An exposed protein surface poses a chemical problem: a binder must displace water from nonpolar side chains while giving nearby charges and backbone groups suitable partners. On this target, an RNA ligase domain-containing protein from the PVC group, the site lay mostly in loops and combined an acidic stretch, a proline-rich segment beside a leucine, and the C-terminal tail. The binder was a nanobody. All structures and outcomes described here were predicted by a structural model and remain unverified by experiment.

Target sequence: MPVPNAENIVRAVTTEKYDGERISPSLFEGRDASVSRLAVVPLEDQWELLRRHVEKPPQRLLALLGEINVGTLARIGLNYAPQPTVLTVEAAPLPEFPSHGVIPQKITRGLATQIVRNLTRHAGPTA

Starting nanobody: QVQLVESGGGPVEAGGSLRLSCAASGRTSDIFIMAWFRQAPGKEREFLSVLLWETGRTSIADSVKGRFTMSRDPAKITVYLQMNGLKPEDTAVYYCAAALRLRSPGTVTEENFADWGQGTQVTVSS

Co-folded model of the target and the binder:
């Protein structure tokens, strides 16, 4: 089920992909990148949801959420001059992850770099 | 860049408790992450706990989970390691570490940290 261009999504950024300053393009490289739909689960609830699915304590922690609009993602793909790419988000709900979606297309390192540069970062709630 | 001073170590009987402190000074406004490690005689340095500074969120190594807890006081720019149920195998030098940036993305390991304290000795007698 295609996710509308009007929606925003988040992707979990762990300490494997973030050094405290830079987000690695490897966050999006490859196929079937997992995302979470903000239309289904509000931002303040995304932290506990995503921590359960991405953390490998004690040494892999959820550091940030990276937010992007689906329409902006699609525009980045189509404007990628080396190889214009159709990027979409498909709804892929799971029992304990109802907001789950995927970007099914292959994302190269160059394209992933452009996506990462366009993320809005959220540091999460204070513990 | 960041100076770290541990305190609170010393001798303790098995089953006892200690609270270690690590006070940070210098370029403390940019701290991303702080951690506790320990090194027993003849062994490699062991990761114990990590704290993400902006939010205060922590994680604890499985070997000490349920006995050790990491926390912070943001006003004092200090992290703590509360150690309960101490055993002779907890005998080690305990080190505090801080990073403004992890030196290499990946799992959080000792080589990622630029700033280290001098360590504080914990000796657990049976």
């Amino acid at each position: 089920m295609p996710v509308p261009n009007a929606e925003n999504i988040v992707r979990a950024v762990t300490t494997e992909k973030y050094d405290g300053e830079r987000i690695s393009p490897s966050l999006f490289e490859g196929r079937d990148a997992s995302v979470s739909r903000l239309a289904v689960v509000p931002l303040e609830d995304q932290w506990e949801l995503l921590r359960r699915h991405v953390e490998k304590p004690p040494q892999r922690l959820l550091a940030l959420l990276g937010e992007i609009n689906v329409g902006t993602l699609a525009r980045i793909g189509l404007n990628y001059a080396p190889q214009p790419t159709v990027l979409t988000v498909e709804a892929a709900p799971l029992p304990e992850f109802p907001s789950h979606g995927v970007i099914p297309q292959k994302i190269t390192r160059g394209l992933a770099t452009q996506i990462v540069r366009n993320l809005t970062r959220h540091a999460g709630p204070t513990a | 860049q960041v100076q770290l001073v541990e305190s609170g170590g010393g001798p303790v009987e098995a089953g006892g408790s200690l609270r270690l402190s690590c006070a940070a000074s210098g370029r403390t406004s940019d701290i991303f992450i702080m951690a506790w490690f320990r090194q027993a005689p003849g062994k490699e340095r062991e990761f114990l706990s990590v704290l993400l500074w902006e939010t205060g969120r922590t994680s604890i190594a499985d070997s000490v989970k349920g006995r050790f807890t990491m926390s912070r006081d943001p006003a004092k720019i200090t992290v703590y390691l509360q150690m309960n149920g101490l055993k002779p195998e907890d005998t080690a030098v305990y080190y505090c570490a801080a990073a403004l940036r992890l030196r290499s993305p990946g799992t959080v390991t000792e080589e990622n940290f630029a700033d280290w304290g001098q360590g504080t000795q914990v000796t657990v007698s049976s």

Numbering runs sequentially along each chain, without an antibody scheme. Every change was made in the nanobody, and each mutant was built from and compared with the working design, the best so far.

The first mutant carried S59I in CDR2, where serine grazed target P57, P58 and L61. The predicted advantage in binding went to the working design. Isoleucine made fuller contact with all three, so the contacts alone did not explain the setback.

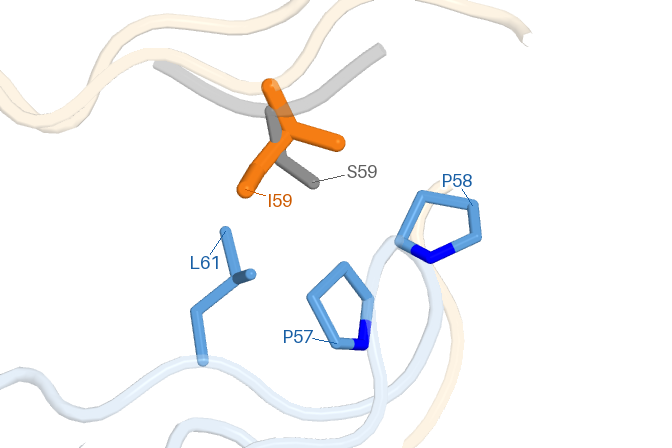
S59I beside target P57, P58 and L61, with the old side chain gray, the new one orange and target residues blue. Only one of the repeated predictions is pictured each time, with dashes for its possible hydrogen bonds; the text goes by what most predictions agree on, which may be fewer bonds.

L52V shortened a CDR2 leucine that rested against target L61. It was a large predicted loss for binding, and the model could not place the mutant reliably. Valine, shorter and branched nearer the backbone, probably could not reproduce the fit between the leucines.

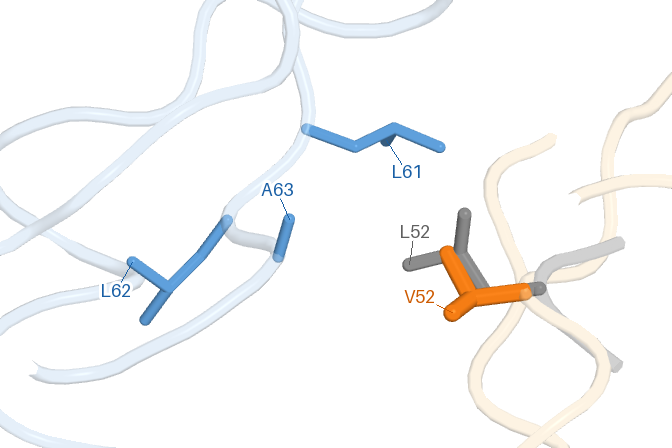
L52V with target L61, L62 and A63.

F32Y/L102K altered both partners of the target's Y18–G20 loop: F32 in CDR1 lay along it, while L102 in CDR3 touched D19 and formed a backbone hydrogen bond with it. The mutant's modelled affinity was lower, and its position uncertain. Either the added hydroxyl or the added charge may have been costly to bury.

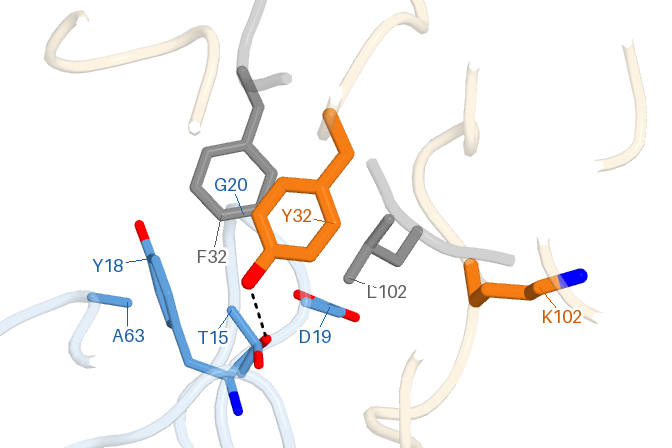
F32Y/L102K near target Y18, D19 and G20.

F32L/L102F/G106V exchanged those two side chains and enlarged a CDR3 glycine lying lightly against target T15, E16 and Q59. Predicted association was strongly disfavored, with no dependable binding geometry. All three replacements were nonpolar, suggesting that hydrophobicity without the matching shape was insufficient.

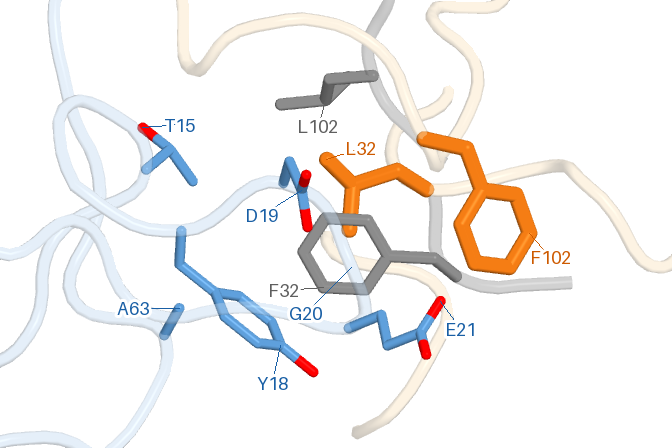
F32L/L102F near target T15 and Y18–E21.

R101G/T107K replaced a CDR3 arginine that formed salt bridges with target D19 and E21, and a threonine that touched target Q59. The pair severely compromised predicted affinity and left the complex ill-defined. Losing the charge pairing was a plausible cause, though the lysine could also have contributed.

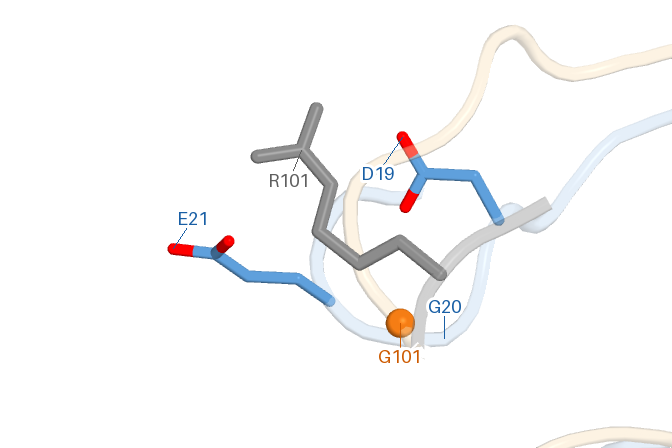
R101G with target D19, G20 and E21.

E54L/S59G changed a CDR2 glutamate in contact with target A123 and the serine beside target P57, P58 and L61. The computed advantage went to the mutant, which became the working design. L54 only brushed A123 and T126, and G59 stayed at the fringe of its patch. Elsewhere, binder L52 reached target A63 and binder P105 met target D19, although binder R101 approached the like-charged target R22. Shedding a charge and some bulk may have let CDR2 settle, but neither change was tested alone.

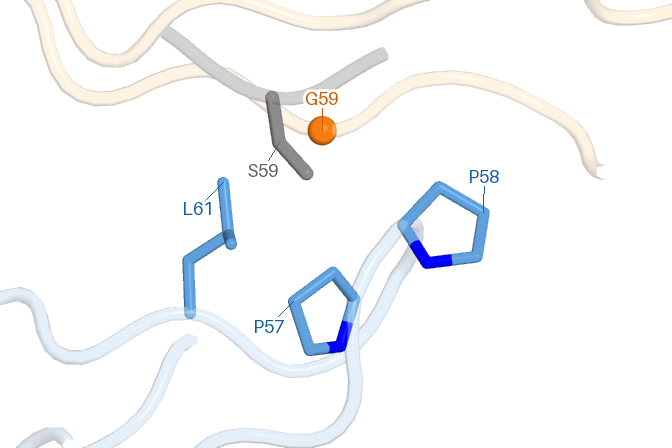
S59G beside target P57, P58 and L61.

T55F enlarged a CDR2 threonine that now lay against target G124. It was a predicted loss for binding. The ring touched both A123 and G124, and binder V108 gained a backbone hydrogen bond to target Q59, but binder P105 left target D19. Accommodating the ring may have shifted the wider interface.

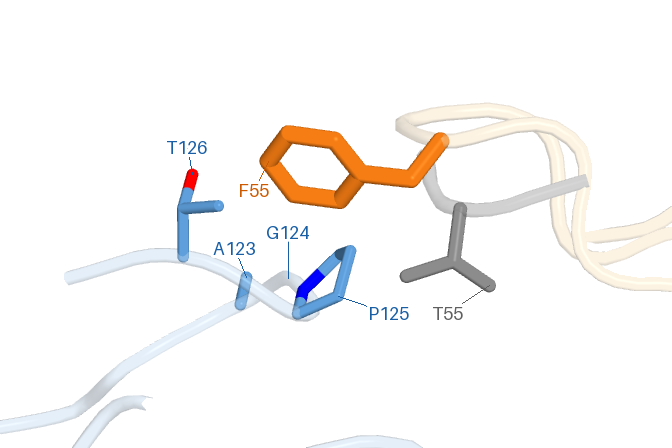
T55F beside target A123–T126.

L52T/L102R/P105G replaced the leucine contacting target L61 and A63, together with both the leucine and the proline touching target D19. Modelled affinity appeared far lower, and no clear arrangement emerged. The mutant probably sacrificed nonpolar contact in two regions, and glycine may also have loosened CDR3.

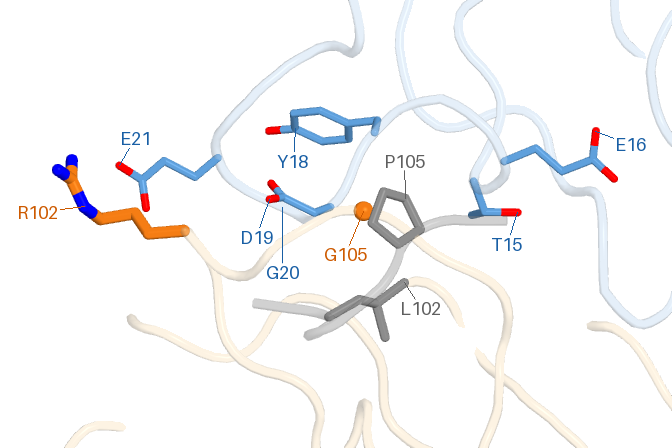
L102R/P105G laid onto the earlier design's pose, near target T15, E16 and Y18–E21.

F32Y/L52E/L100K involved the ring against target Y18–G20 and A63, the leucine against target L61 and A63, and a CDR3 leucine skimming target D19 and G20. Association was predicted to be heavily disfavored, with the docking unresolved. A carboxylate facing nonpolar side chains was one likely liability among the three changes.

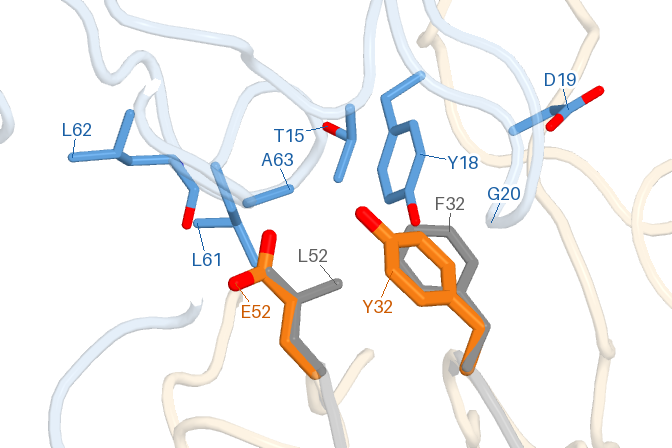
F32Y/L52E laid onto the earlier design's pose, near target Y18–G20 and L61–A63.

R101G/L102F removed the arginine paired with target D19 and E21 and replaced the neighboring leucine on D19. This sharply compromised computed affinity, and the mutant found no convincing placement. Any relief from repulsion by target R22 was apparently outweighed by the lost salt bridges, the bulkier ring, or both.

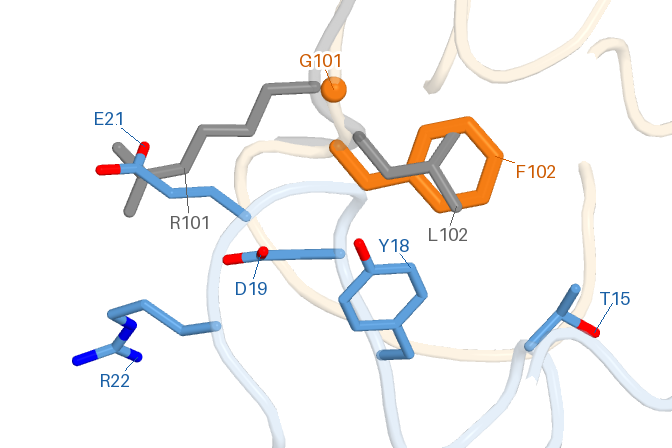
R101G/L102F near target D19, E21 and R22.

L54F/G59D/L102N changed two peripheral CDR2 residues, near target A123 and T126 and near target P57, P58 and L61 respectively, plus the leucine on target D19. The working design held a wide predicted advantage, and the mutant's orientation was undetermined. Aspartate beside a nonpolar patch and asparagine in place of leucine were both plausible burdens.

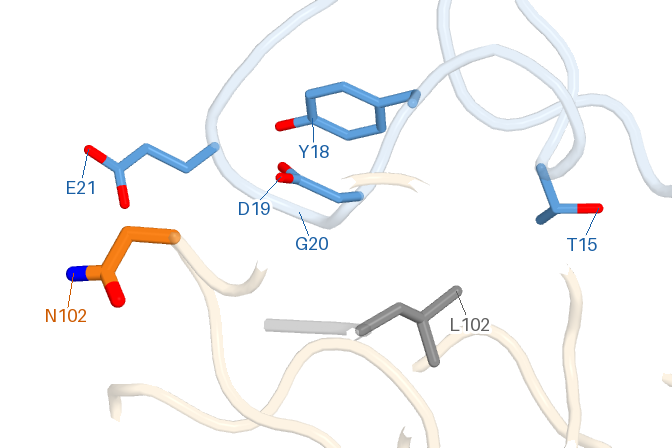
L102N laid onto the earlier design's pose, near target T15 and Y18–E21.

L52W/L100D replaced the leucine against target L61 and A63 and the one grazing target D19 and G20. It was a major loss for modelled binding, yielding no trustworthy complex. Tryptophan may have overfilled its space, while aspartate may have been repelled by D19.

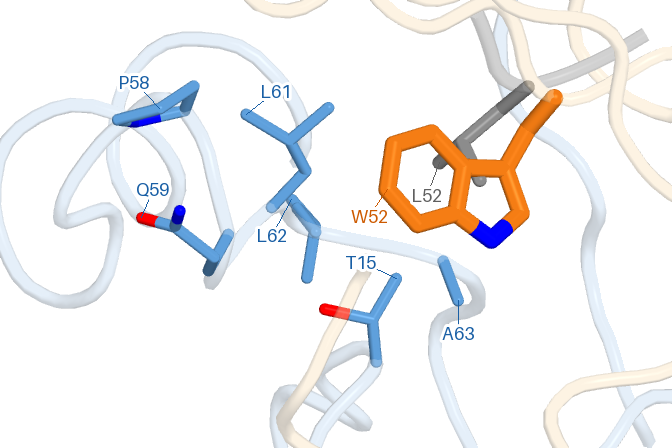
L52W near target T15 and P58, Q59 and L61–A63.

T55N/V108P/T109S altered the threonine on target G124, a CDR3 valine brushing target Q59, and a threonine with no persistent target contact. Predicted affinity was higher, and this mutant became the working design. N55 hydrogen-bonded to the backbone of target A63 and A123, and its own backbone bonded to target A127. P108 settled against Q59, while S109 remained uninvolved. Binder L54 closed on target A123, though binder P105 lost target D19. The amide's bonds and proline's rigidity could each have helped.

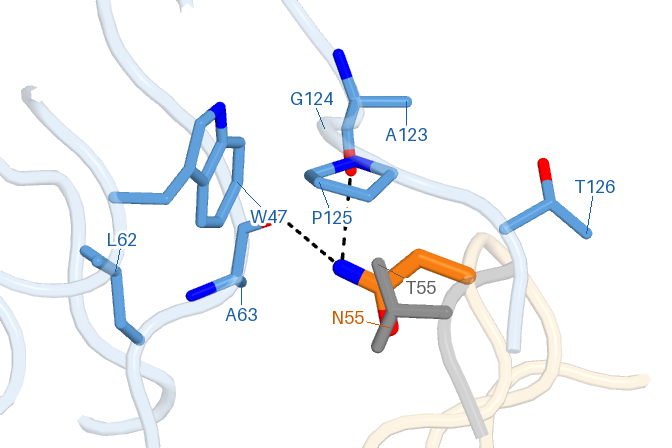
T55N near target A63 and A123–T126.

G106I replaced a glycine whose backbone by then hydrogen-bonded to target T15 and Y18. Computed association was strongly disfavored relative to the working design. Isoleucine lost those bonds and only skimmed T15 and Q59, suggesting that its branched, nonpolar bulk displaced the loop without finding useful contacts.

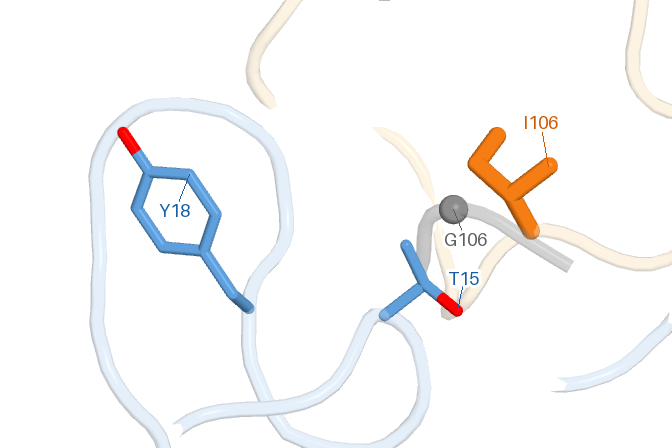
G106I with target T15 and Y18.

R57G removed a CDR2 arginine that lay against target R51 and L61 and formed a salt bridge with target E55. The change compromised predicted affinity. Glycine scarcely reached R51 or L61, and binder P108 lost target Q59, despite added contact from binder F32 and R101. The arginine's salt bridge and long side chain evidently outweighed its closeness to positively charged R51.

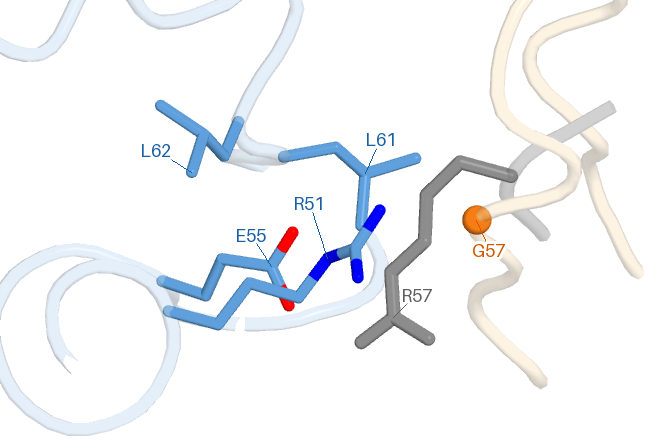
R57G with target R51, E55 and L61.

G106D again replaced the glycine bonded to the backbone of target T15 and Y18. The modelled advantage went to the mutant, which became the working design. Aspartate also gave up those bonds and merely grazed target Q59, but binder F32 and L102 gained contact with T15, and binder T107 hydrogen-bonded to it. The benefit therefore seemed indirect: a carboxylate can remain in water more comfortably than isoleucine, perhaps allowing a productive rearrangement of the loop.

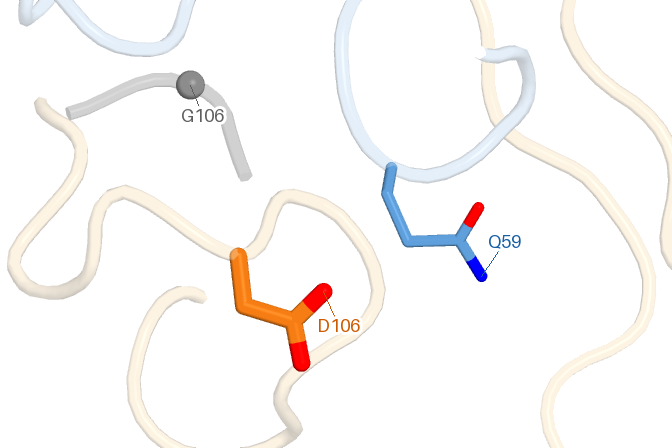
G106D near target Q59, with the old binder laid onto the new pose.

F32D/R101Y/L102N replaced the ring against target T15 and Y18–G20, the arginine paired with target D19 and E21, and the leucine touching T15 and D19. It was a severe predicted loss for binding, with no well-defined complex. Together the changes removed nonpolar contact and a positive charge while bringing an acid toward an acidic loop.

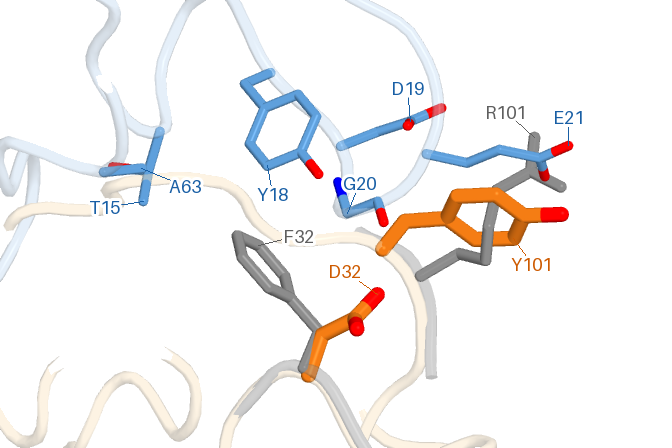
R101Y/F32D laid onto the earlier design's pose, near target T15 and Y18–E21.

G59S/T107D changed the glycine bordering target P57, P58 and L61 and the threonine hydrogen-bonded to target T15 and the backbone of target Q59. Computed affinity was much lower. Serine touched P58 and L61, but D107 lost the hydrogen bonds and only brushed Q59, and binder P108 lost P58. Breaking the threonine's bridge between two target loops was a likely cause, although the serine may have shared the cost.

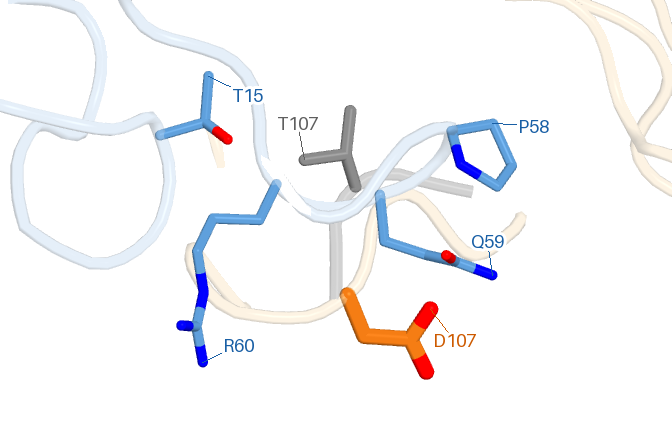
T107D near target T15 and P58–R60.

The best design overall thus carried E54L/T55N/S59G/G106D/V108P/T109S. It was predicted to bind far better than the starting nanobody, through a confidently modelled interface.

Final nanobody: QVQLVESGGGPVEAGGSLRLSCAASGRTSDIFIMAWFRQAPGKEREFLSVLLWLNGRTGIADSVKGRFTMSRDPAKITVYLQMNGLKPEDTAVYYCAAALRLRSPDTPSEENFADWGQGTQVTVSS

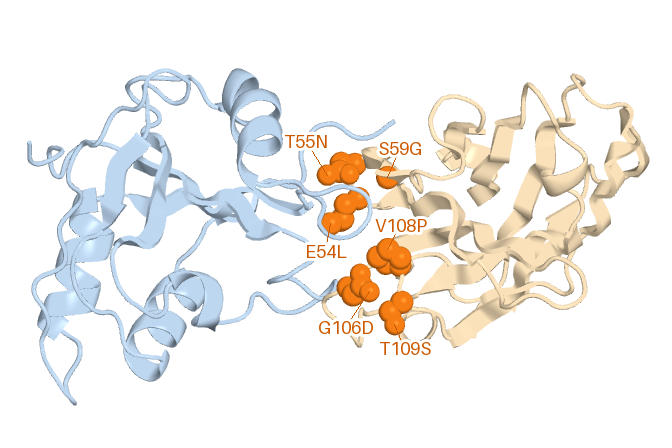
The final complex, with the target pale blue, the binder pale orange and side chains that differ from the start as orange spheres.

The predictions favored a binder that met the target's T15–E21 loop with an aromatic F32, an aliphatic L102 and a positive R101 paired with D19 and E21, although these positions were only varied alongside other changes. At the target's proline-rich segment and adjoining strand, they favored leucine at binder position 52 against L61 and A63, and arginine at 57 reaching E55. Binder T107 linked target T15 and Q59 through hydrogen bonds, while binder F47 and P108 covered target P58.

At the margins, the favored combination had leucine at binder position 54, asparagine at 55, glycine at 59 and aspartate at 106, though the asparagine's hydrogen bonds were not evident in the final model. The predictions argued against shortening L52, removing either arginine, or putting phenylalanine at 55 or isoleucine at 59 or 106, and less directly against charge at 52, 102 or 107. Added contact at the changed residue was a poor guide to predicted binding unless the surrounding fit was also preserved.